The target, an unannotated protein from Verrucomicrobiota or possibly one domain of it: MSYSLVFTRLEIPADDELALRWVKNKFQAHYDDERAPHSIFQRLHDALVDRFPCLSTLPEHERDDAVWVDGPLINNFSHDLAIVAFHFTRVEDVMPFVVETALKVGCTVFDLQGMNVYRPKHDSRN

The starting design, an 85-residue minibinder: SKEEIIEELAEIKDEVFDLSQSVDLDASQELFRIEIQIEFAIIDEDNLEDDVERILDDFEALDLDSEEAREIKGRLERVLDVLQQ

This is the structural model for those sequences.
Amino acid sequence: MSYSLVFTRLEIPADDELALRWVKNKFQAHYDDERAPHSIFQRLHDALVDRFPCLSTLPEHERDDAVWVDGPLINNFSHDLAIVAFHFTRVEDVMPFVVETALKVGCTVFDLQGMNVYRPKHDSRN
Amino acid sequence: SKEEIIEELAEIKDEVFDLSQSVDLDASQELFRIEIQIEFAIIDEDNLEDDVERILDDFEALDLDSEEAREIKGRLERVLDVLQQ
């Protein structure tokens, strides 16, 4: 069993239910998008695999401890969307890091199983 | 009922995940796509017939020849049949 998160760099509807429907529609073209990942998604990918190594880079004897269910992780990153899935037993330690990291690079996070939308903040300094 | 269909789709998703862990990398990646399609169908609920029809078409296009793949296909077909009543 896996836990899935979707990321976008694009503007989305402010209403969470509309945003989830929007990302579902955007996903329909995700695997047909042959453009390279946007630079924001390159940075996101690099931060994720720095903390939790990709399956494709682990020595064979360490692969049982991998968090990602699919690899190379970059293969699920496109120009407008990125998708990761990790083992369900790793939600408590993996999900907070992934969500925080995505928000820091300015990506919205869609938590598909929890039906939650995490939106990056627009900082305004006092 | 819609609730029973959603529960069946969740079980099918778990079977697709299990299959993805026992096939080659190319097939596994395509099955990951199927898992995400099922997840979106469960979330939306308002477009189940169209979603399941698309999922079944995409799964069949993988042309997997195993007992597990035939079971998944049969379960998807039964869900679609119920939705079309």

The site combined a helical face of the target (V23, K24, F27, Y31) with strand residues (S2, I83, A85) and loops around V69 and L112. The binder lay against it mainly through its second helix, with acidic residues farther along the chain meeting R21 and K24. Labels such as F27 refer to the target unless assigned to the binder.

All structures and effects on binding here are a model's predictions, presumably reasonable but never measured. Each design was compared with the parent sequence, the best one up to that point.

## Design 1: position 17

Changing F to Y at position 17 gave a design superior by the score. The ring, on the first helix, kept its contacts with M1, S2 and V69 and now also reached H87, forming a hydrogen bond. The added hydroxyl probably supplied a polar anchor without sacrificing aromatic packing. The binder's K13 also gained a hydrogen bond to S2. This became the parent sequence.

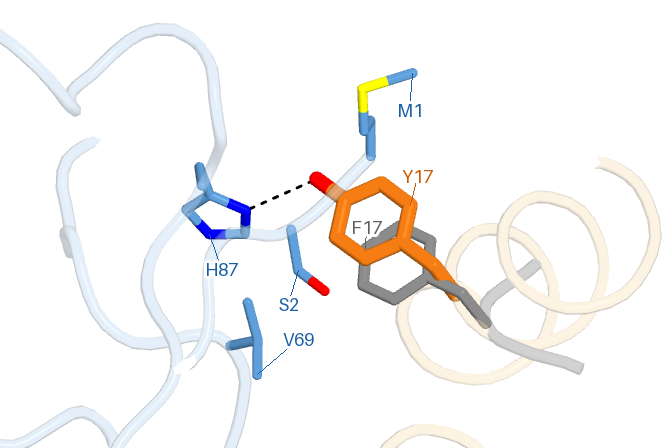
F to Y at position 17 beside M1, S2, V69 and H87, with the old side chain gray, the new one orange and target residues blue. In every panel, a dashed line is a polar contact in that particular model; the description keeps to bonds found in a majority of the models.

## Design 2: positions 36 and 51

I to V at position 36 with D to Y at position 51 was far inferior by the score. Valine still touched F27 and I83, but tyrosine, on the third helix, traded a salt bridge with K24 for contact with Q28. Losing that charge pair may have mattered, though the changes were not separated and hydrogen bonds from the first helix also disappeared.

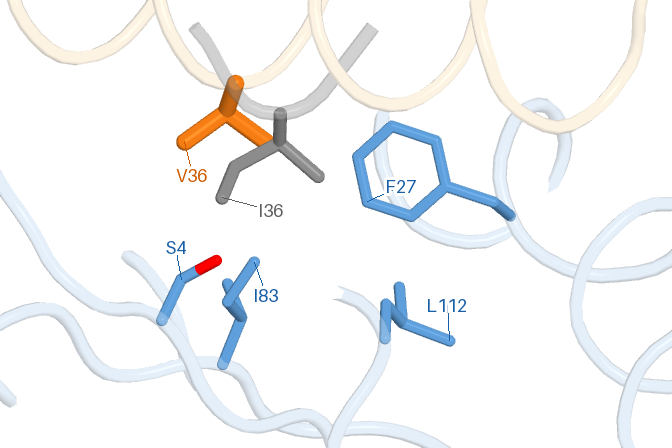
I to V at position 36, with S4, F27, I83 and L112.

## Design 3: positions 36 and 39

The score was essentially unchanged by I to V at position 36 plus E to D at position 39. Valine lost I83, while aspartate stayed against L112 and hydrogen-bonded to S4 and Q113. Either valine cost little or those bonds compensated for it.

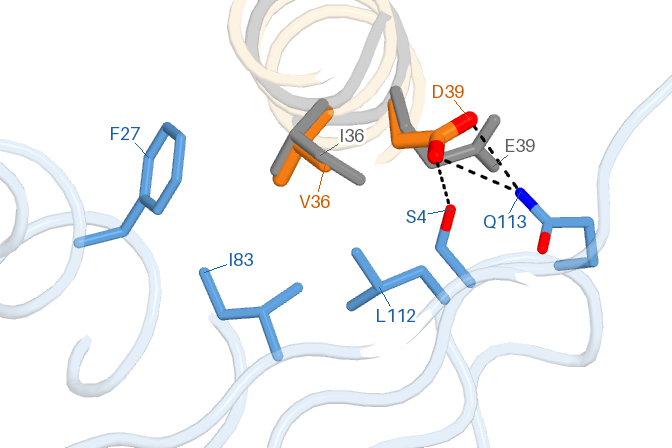
I to V at position 36 and E to D at position 39, with F27, I83, S4 and Q113.

## Design 4: position 33

R to K at position 33 left the design level with the parent sequence. Both side chains lay against Y31, suggesting that this second-helix contact did not depend on arginine's guanidinium group.

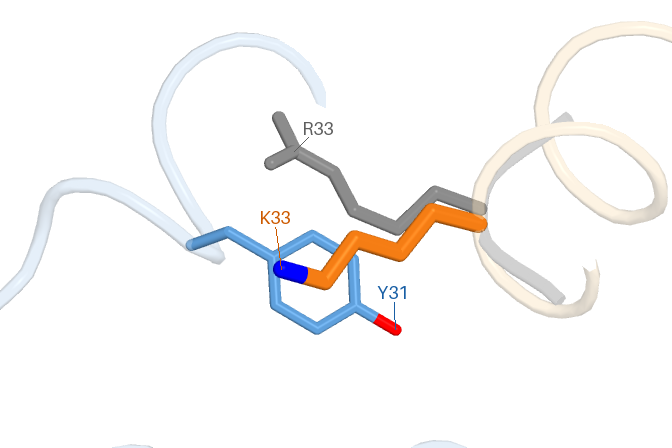
R to K at position 33, beside Y31.

## Design 5: position 17

With Y to Q at position 17, the design was far inferior by the score. Glutamine retained only V69, giving up M1, S2 and H87, and the binder's K13 and E35 lost their hydrogen bonds to S2. Hydrogen-bonding capacity apparently could not replace a ring spanning this patch.

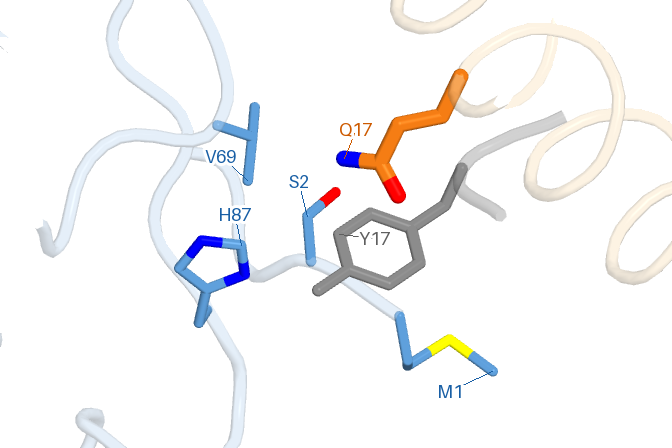
Y to Q at position 17, with M1, S2, V69 and H87.

## Design 6: positions 32 and 36

Combining F to N at position 32 with I to V at position 36 proved inferior by the score. Phenylalanine had reached from the second helix to V69, D70, N76, I83, V84 and A85. Asparagine hydrogen-bonded to D70 and the V69 backbone but left the strand, and valine lost I83 too. Together they probably left a hydrophobic patch poorly covered.

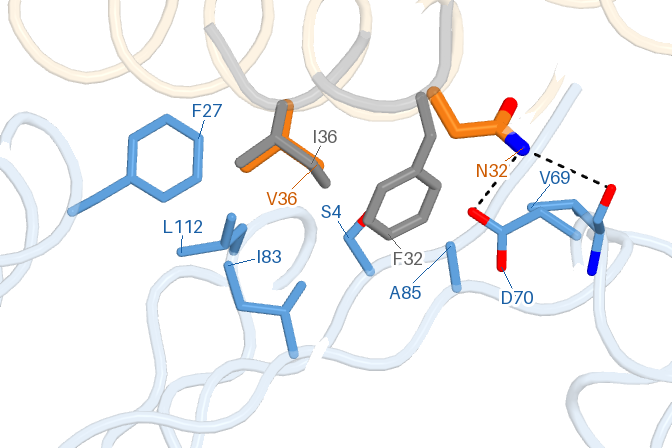
F to N at position 32 and I to V at position 36, with F27, V69, D70, I83 and A85.

## Design 7: position 14

D to Y at position 14, on the first helix, was inferior by the score. Both residues touched only M1, so the ring found no new partner. The binder's K13 lost its bond to S2 and its F32 lost V84, but these small shifts do not clearly explain the result.

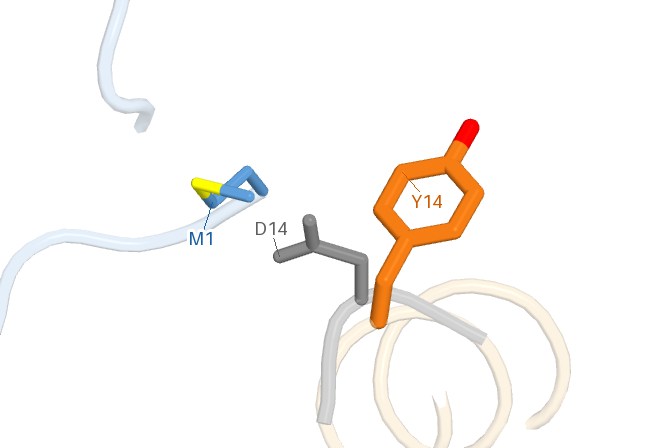
D to Y at position 14, beside M1.

## Design 8: position 44

Changing D to S at position 44 made little difference to the score. This loop residue gave up salt bridges with R21 and K24 but hydrogen-bonded to K24, perhaps enough with the binder's D46 and D51 nearby. The bond from the binder's K13 to S2 vanished here too, so it seemed dispensable.

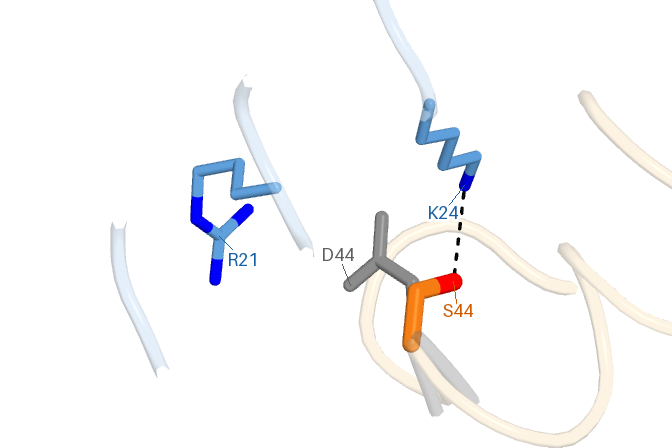
D to S at position 44, with R21 and K24.

## Design 9: positions 17 and 37

The design carrying Y to V at position 17 and Q to M at position 37 was inferior by the score. Valine only grazed S2, whereas methionine kept glutamine's contact with F27. The missing ring is the likelier cause, in line with design 5, although the binder's Q29 also lost N75.

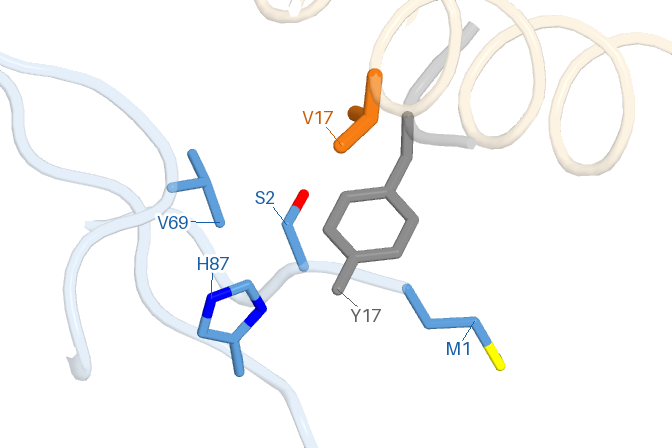
Y to V at position 17, with M1, S2, V69 and H87.

## Design 10: positions 28 and 36

S to M at position 28, paired with I to V at position 36, came out inferior by the score. On the second helix, serine had only brushed V69 and D70; methionine rested against L55 and D70, while valine lost I83. The added contact did not rescue the pair, and neither change can be blamed alone.

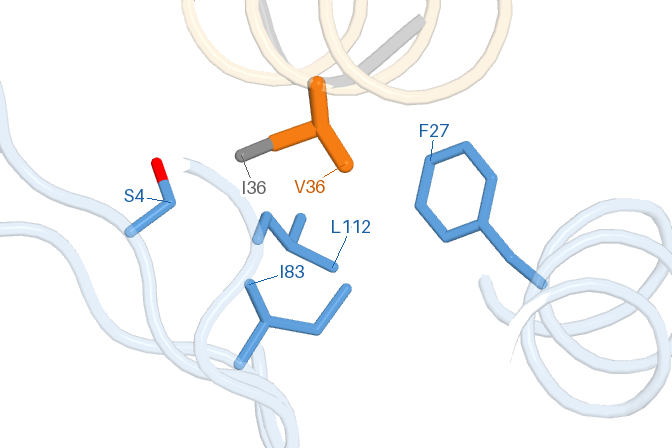
I to V at position 36, with S4, F27, I83 and L112.

## Design 11: positions 33 and 35

R to E at position 33 and E to L at position 35 together scored about the same as the parent sequence. Glutamate still lay against Y31, suggesting that the side chain's aliphatic stem mattered more than its charge. Leucine, also on the second helix, gave up a hydrogen bond to S2 without evident cost.

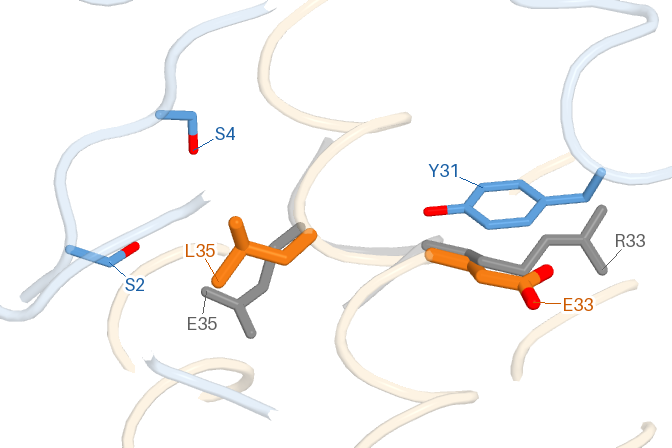
R to E at position 33 and E to L at position 35, with S2, S4 and Y31.

## Design 12: position 25

By the score, L to A at position 25 was inferior. Leucine had reached from the second helix to L55, while alanine made no lasting contact with the target. The binder's Q29 also lost its hydrogen bond to N75, so leucine may have steadied this end of the interface.

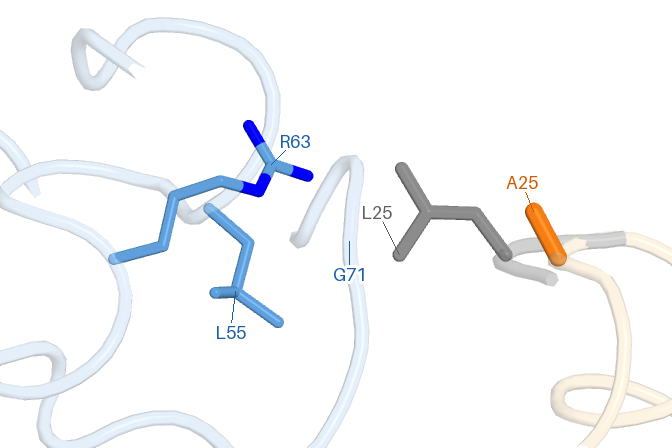
L to A at position 25, with L55, R63 and G71.

## Design 13: positions 29 and 43

Q to T at position 29 with I to D at position 43 produced a design far inferior by the score. The model could not place it reliably, so its contacts are unknown. In the parent sequence, glutamine hydrogen-bonded to N75 and the backbone of G71 and P72, and isoleucine met L112 and M115. Shortening the first or putting charge against that hydrophobic pair could each have disrupted the second helix's fit.

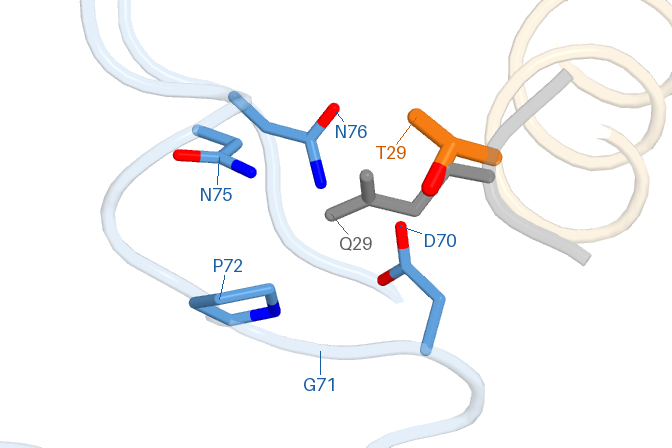
Q to T at position 29, laid onto the parent sequence's pose, with G71, P72 and N75.

## Design 14: positions 40 and 43

Changing F to D at position 40 and I to V at position 43 was far inferior by the score. The binding geometry was uncertain here as well. Phenylalanine had sat among V23, K24, F27 and L112, a largely nonpolar setting where a carboxylate would probably be costly to bury. Shortening the isoleucine may have contributed.

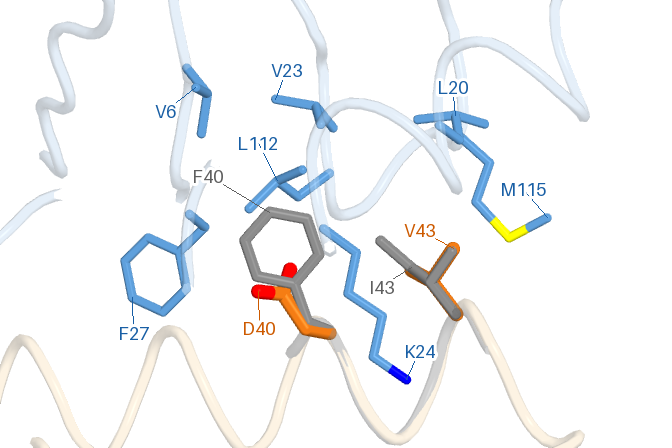
F to D at position 40 and I to V at position 43, laid onto the parent sequence's pose, with V23, K24, F27, L112 and M115.

## Design 15: positions 28 and 33

S to Q at position 28 with R to K at position 33 was superior by the score. Glutamine reached farther than serine, lying against D70 and hydrogen-bonding to the V69 backbone, while lysine kept Y31. Since lysine alone had been neutral in design 4, glutamine probably supplied the gain, offering the loop a polar partner that methionine could not. Both changes entered the new parent sequence.

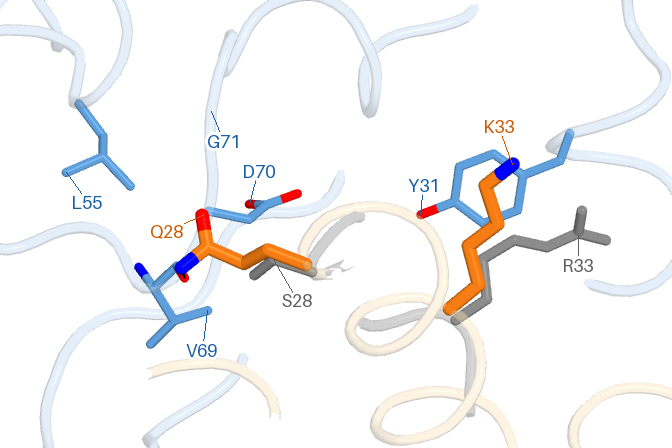
S to Q at position 28 and R to K at position 33, with V69, D70 and Y31.

## Design 16: position 7

The score hardly moved with E to A at position 7. Neither residue engaged the target consistently from this part of the first helix, and alanine generally suits helices.

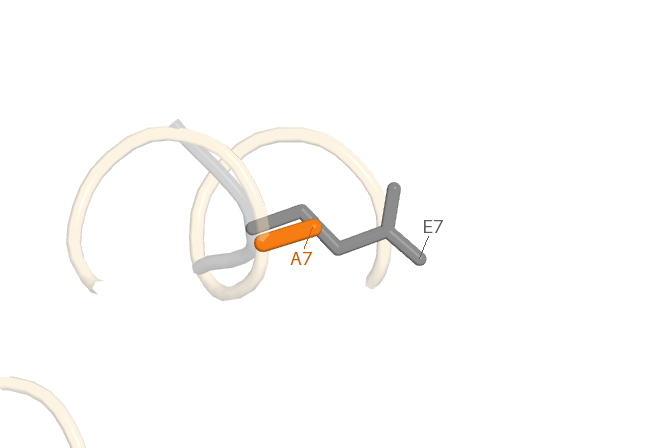
E to A at position 7, with no target residue near enough to draw.

## Design 17: position 39

E to L at position 39 was on a par with the parent sequence. Leucine touched L112 and Q113 just as glutamate had, so charge seemed unnecessary at this second-helix position.

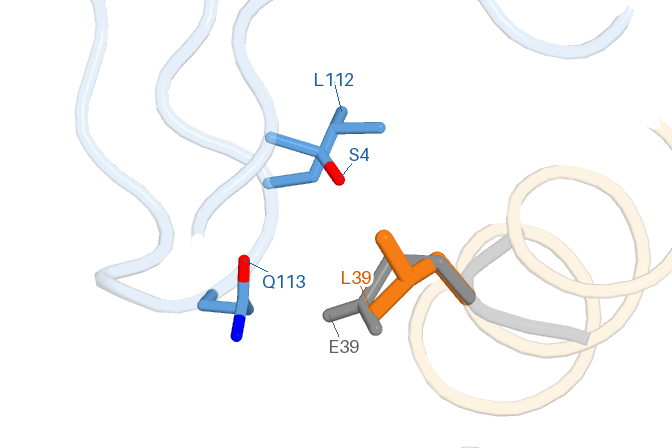
E to L at position 39, with S4, L112 and Q113.

## Design 18: positions 36 and 37

Pairing I to V at position 36 with Q to G at position 37 gave a result inferior by the score. Valine kept F27 and I83, but glycine all but lost glutamine's contact with F27. Thinner coverage of that ring and glycine's tendency to destabilize helices are both plausible causes.

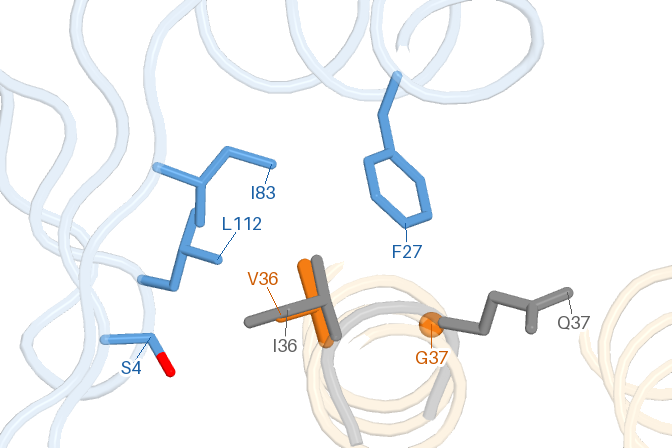
I to V at position 36 and Q to G at position 37, with F27, I83 and L112.

## Design 19: positions 25 and 39

L to M at position 25 and E to L at position 39 left the score about where it was. Methionine kept L55 and added S56 and G71, while leucine again met L112 and Q113. Alongside design 12, this suggested that reaching L55 mattered and extending farther added little.

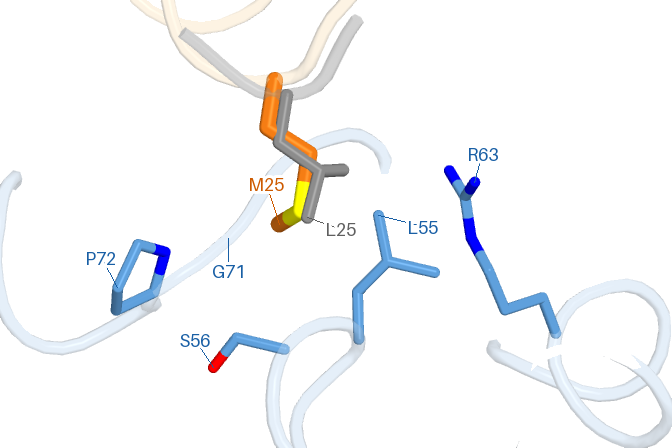
L to M at position 25, with L55, S56 and G71.

## What the target favors

The best sequence was design 15: SKEEIIEELAEIKDEVYDLSQSVDLDAQQELFKIEIQIEFAIIDEDNLEDDVERILDDFEALDLDSEEAREIKGRLERVLDVLQQ

It carried F to Y at position 17, S to Q at position 28 and R to K at position 33. It was far superior to the start by the score, and its interface was predicted with confidence.

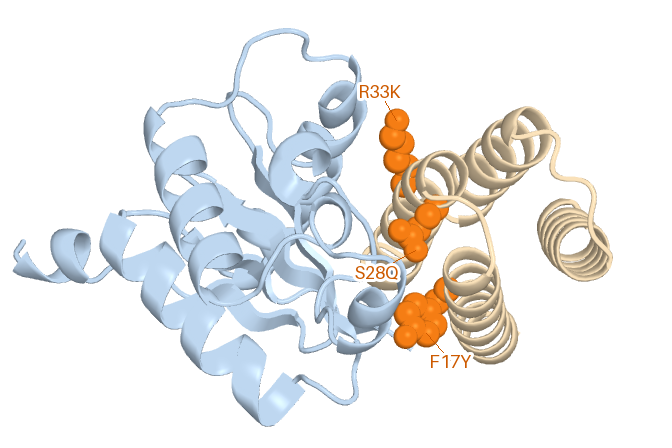
The final complex, with the target pale blue, the binder pale orange and the changed side chains as orange spheres.

The predictions favor an aromatic residue at binder position 17, preferably tyrosine reaching H87, and a long hydrophobic residue at 25 against L55. They favor glutamines at 28 and 29 to hydrogen-bond with the backbone around V69 and G71. The hydrophobic center appears to need phenylalanines at 32 and 40 and isoleucines at 36 and 43, covering F27, I83, A85, L112 and M115, with an acidic residue at 51 facing K24. Apart from positions 17 and 25, that advice rests on paired changes.

Binder positions 7, 33, 35, 39 and 44 tolerated the substitutions tried. The predictions argue against polar or charged residues in the hydrophobic center, losing the ring at 17, trimming 25 to alanine, glycine at 37, and tyrosine at 14 or 51.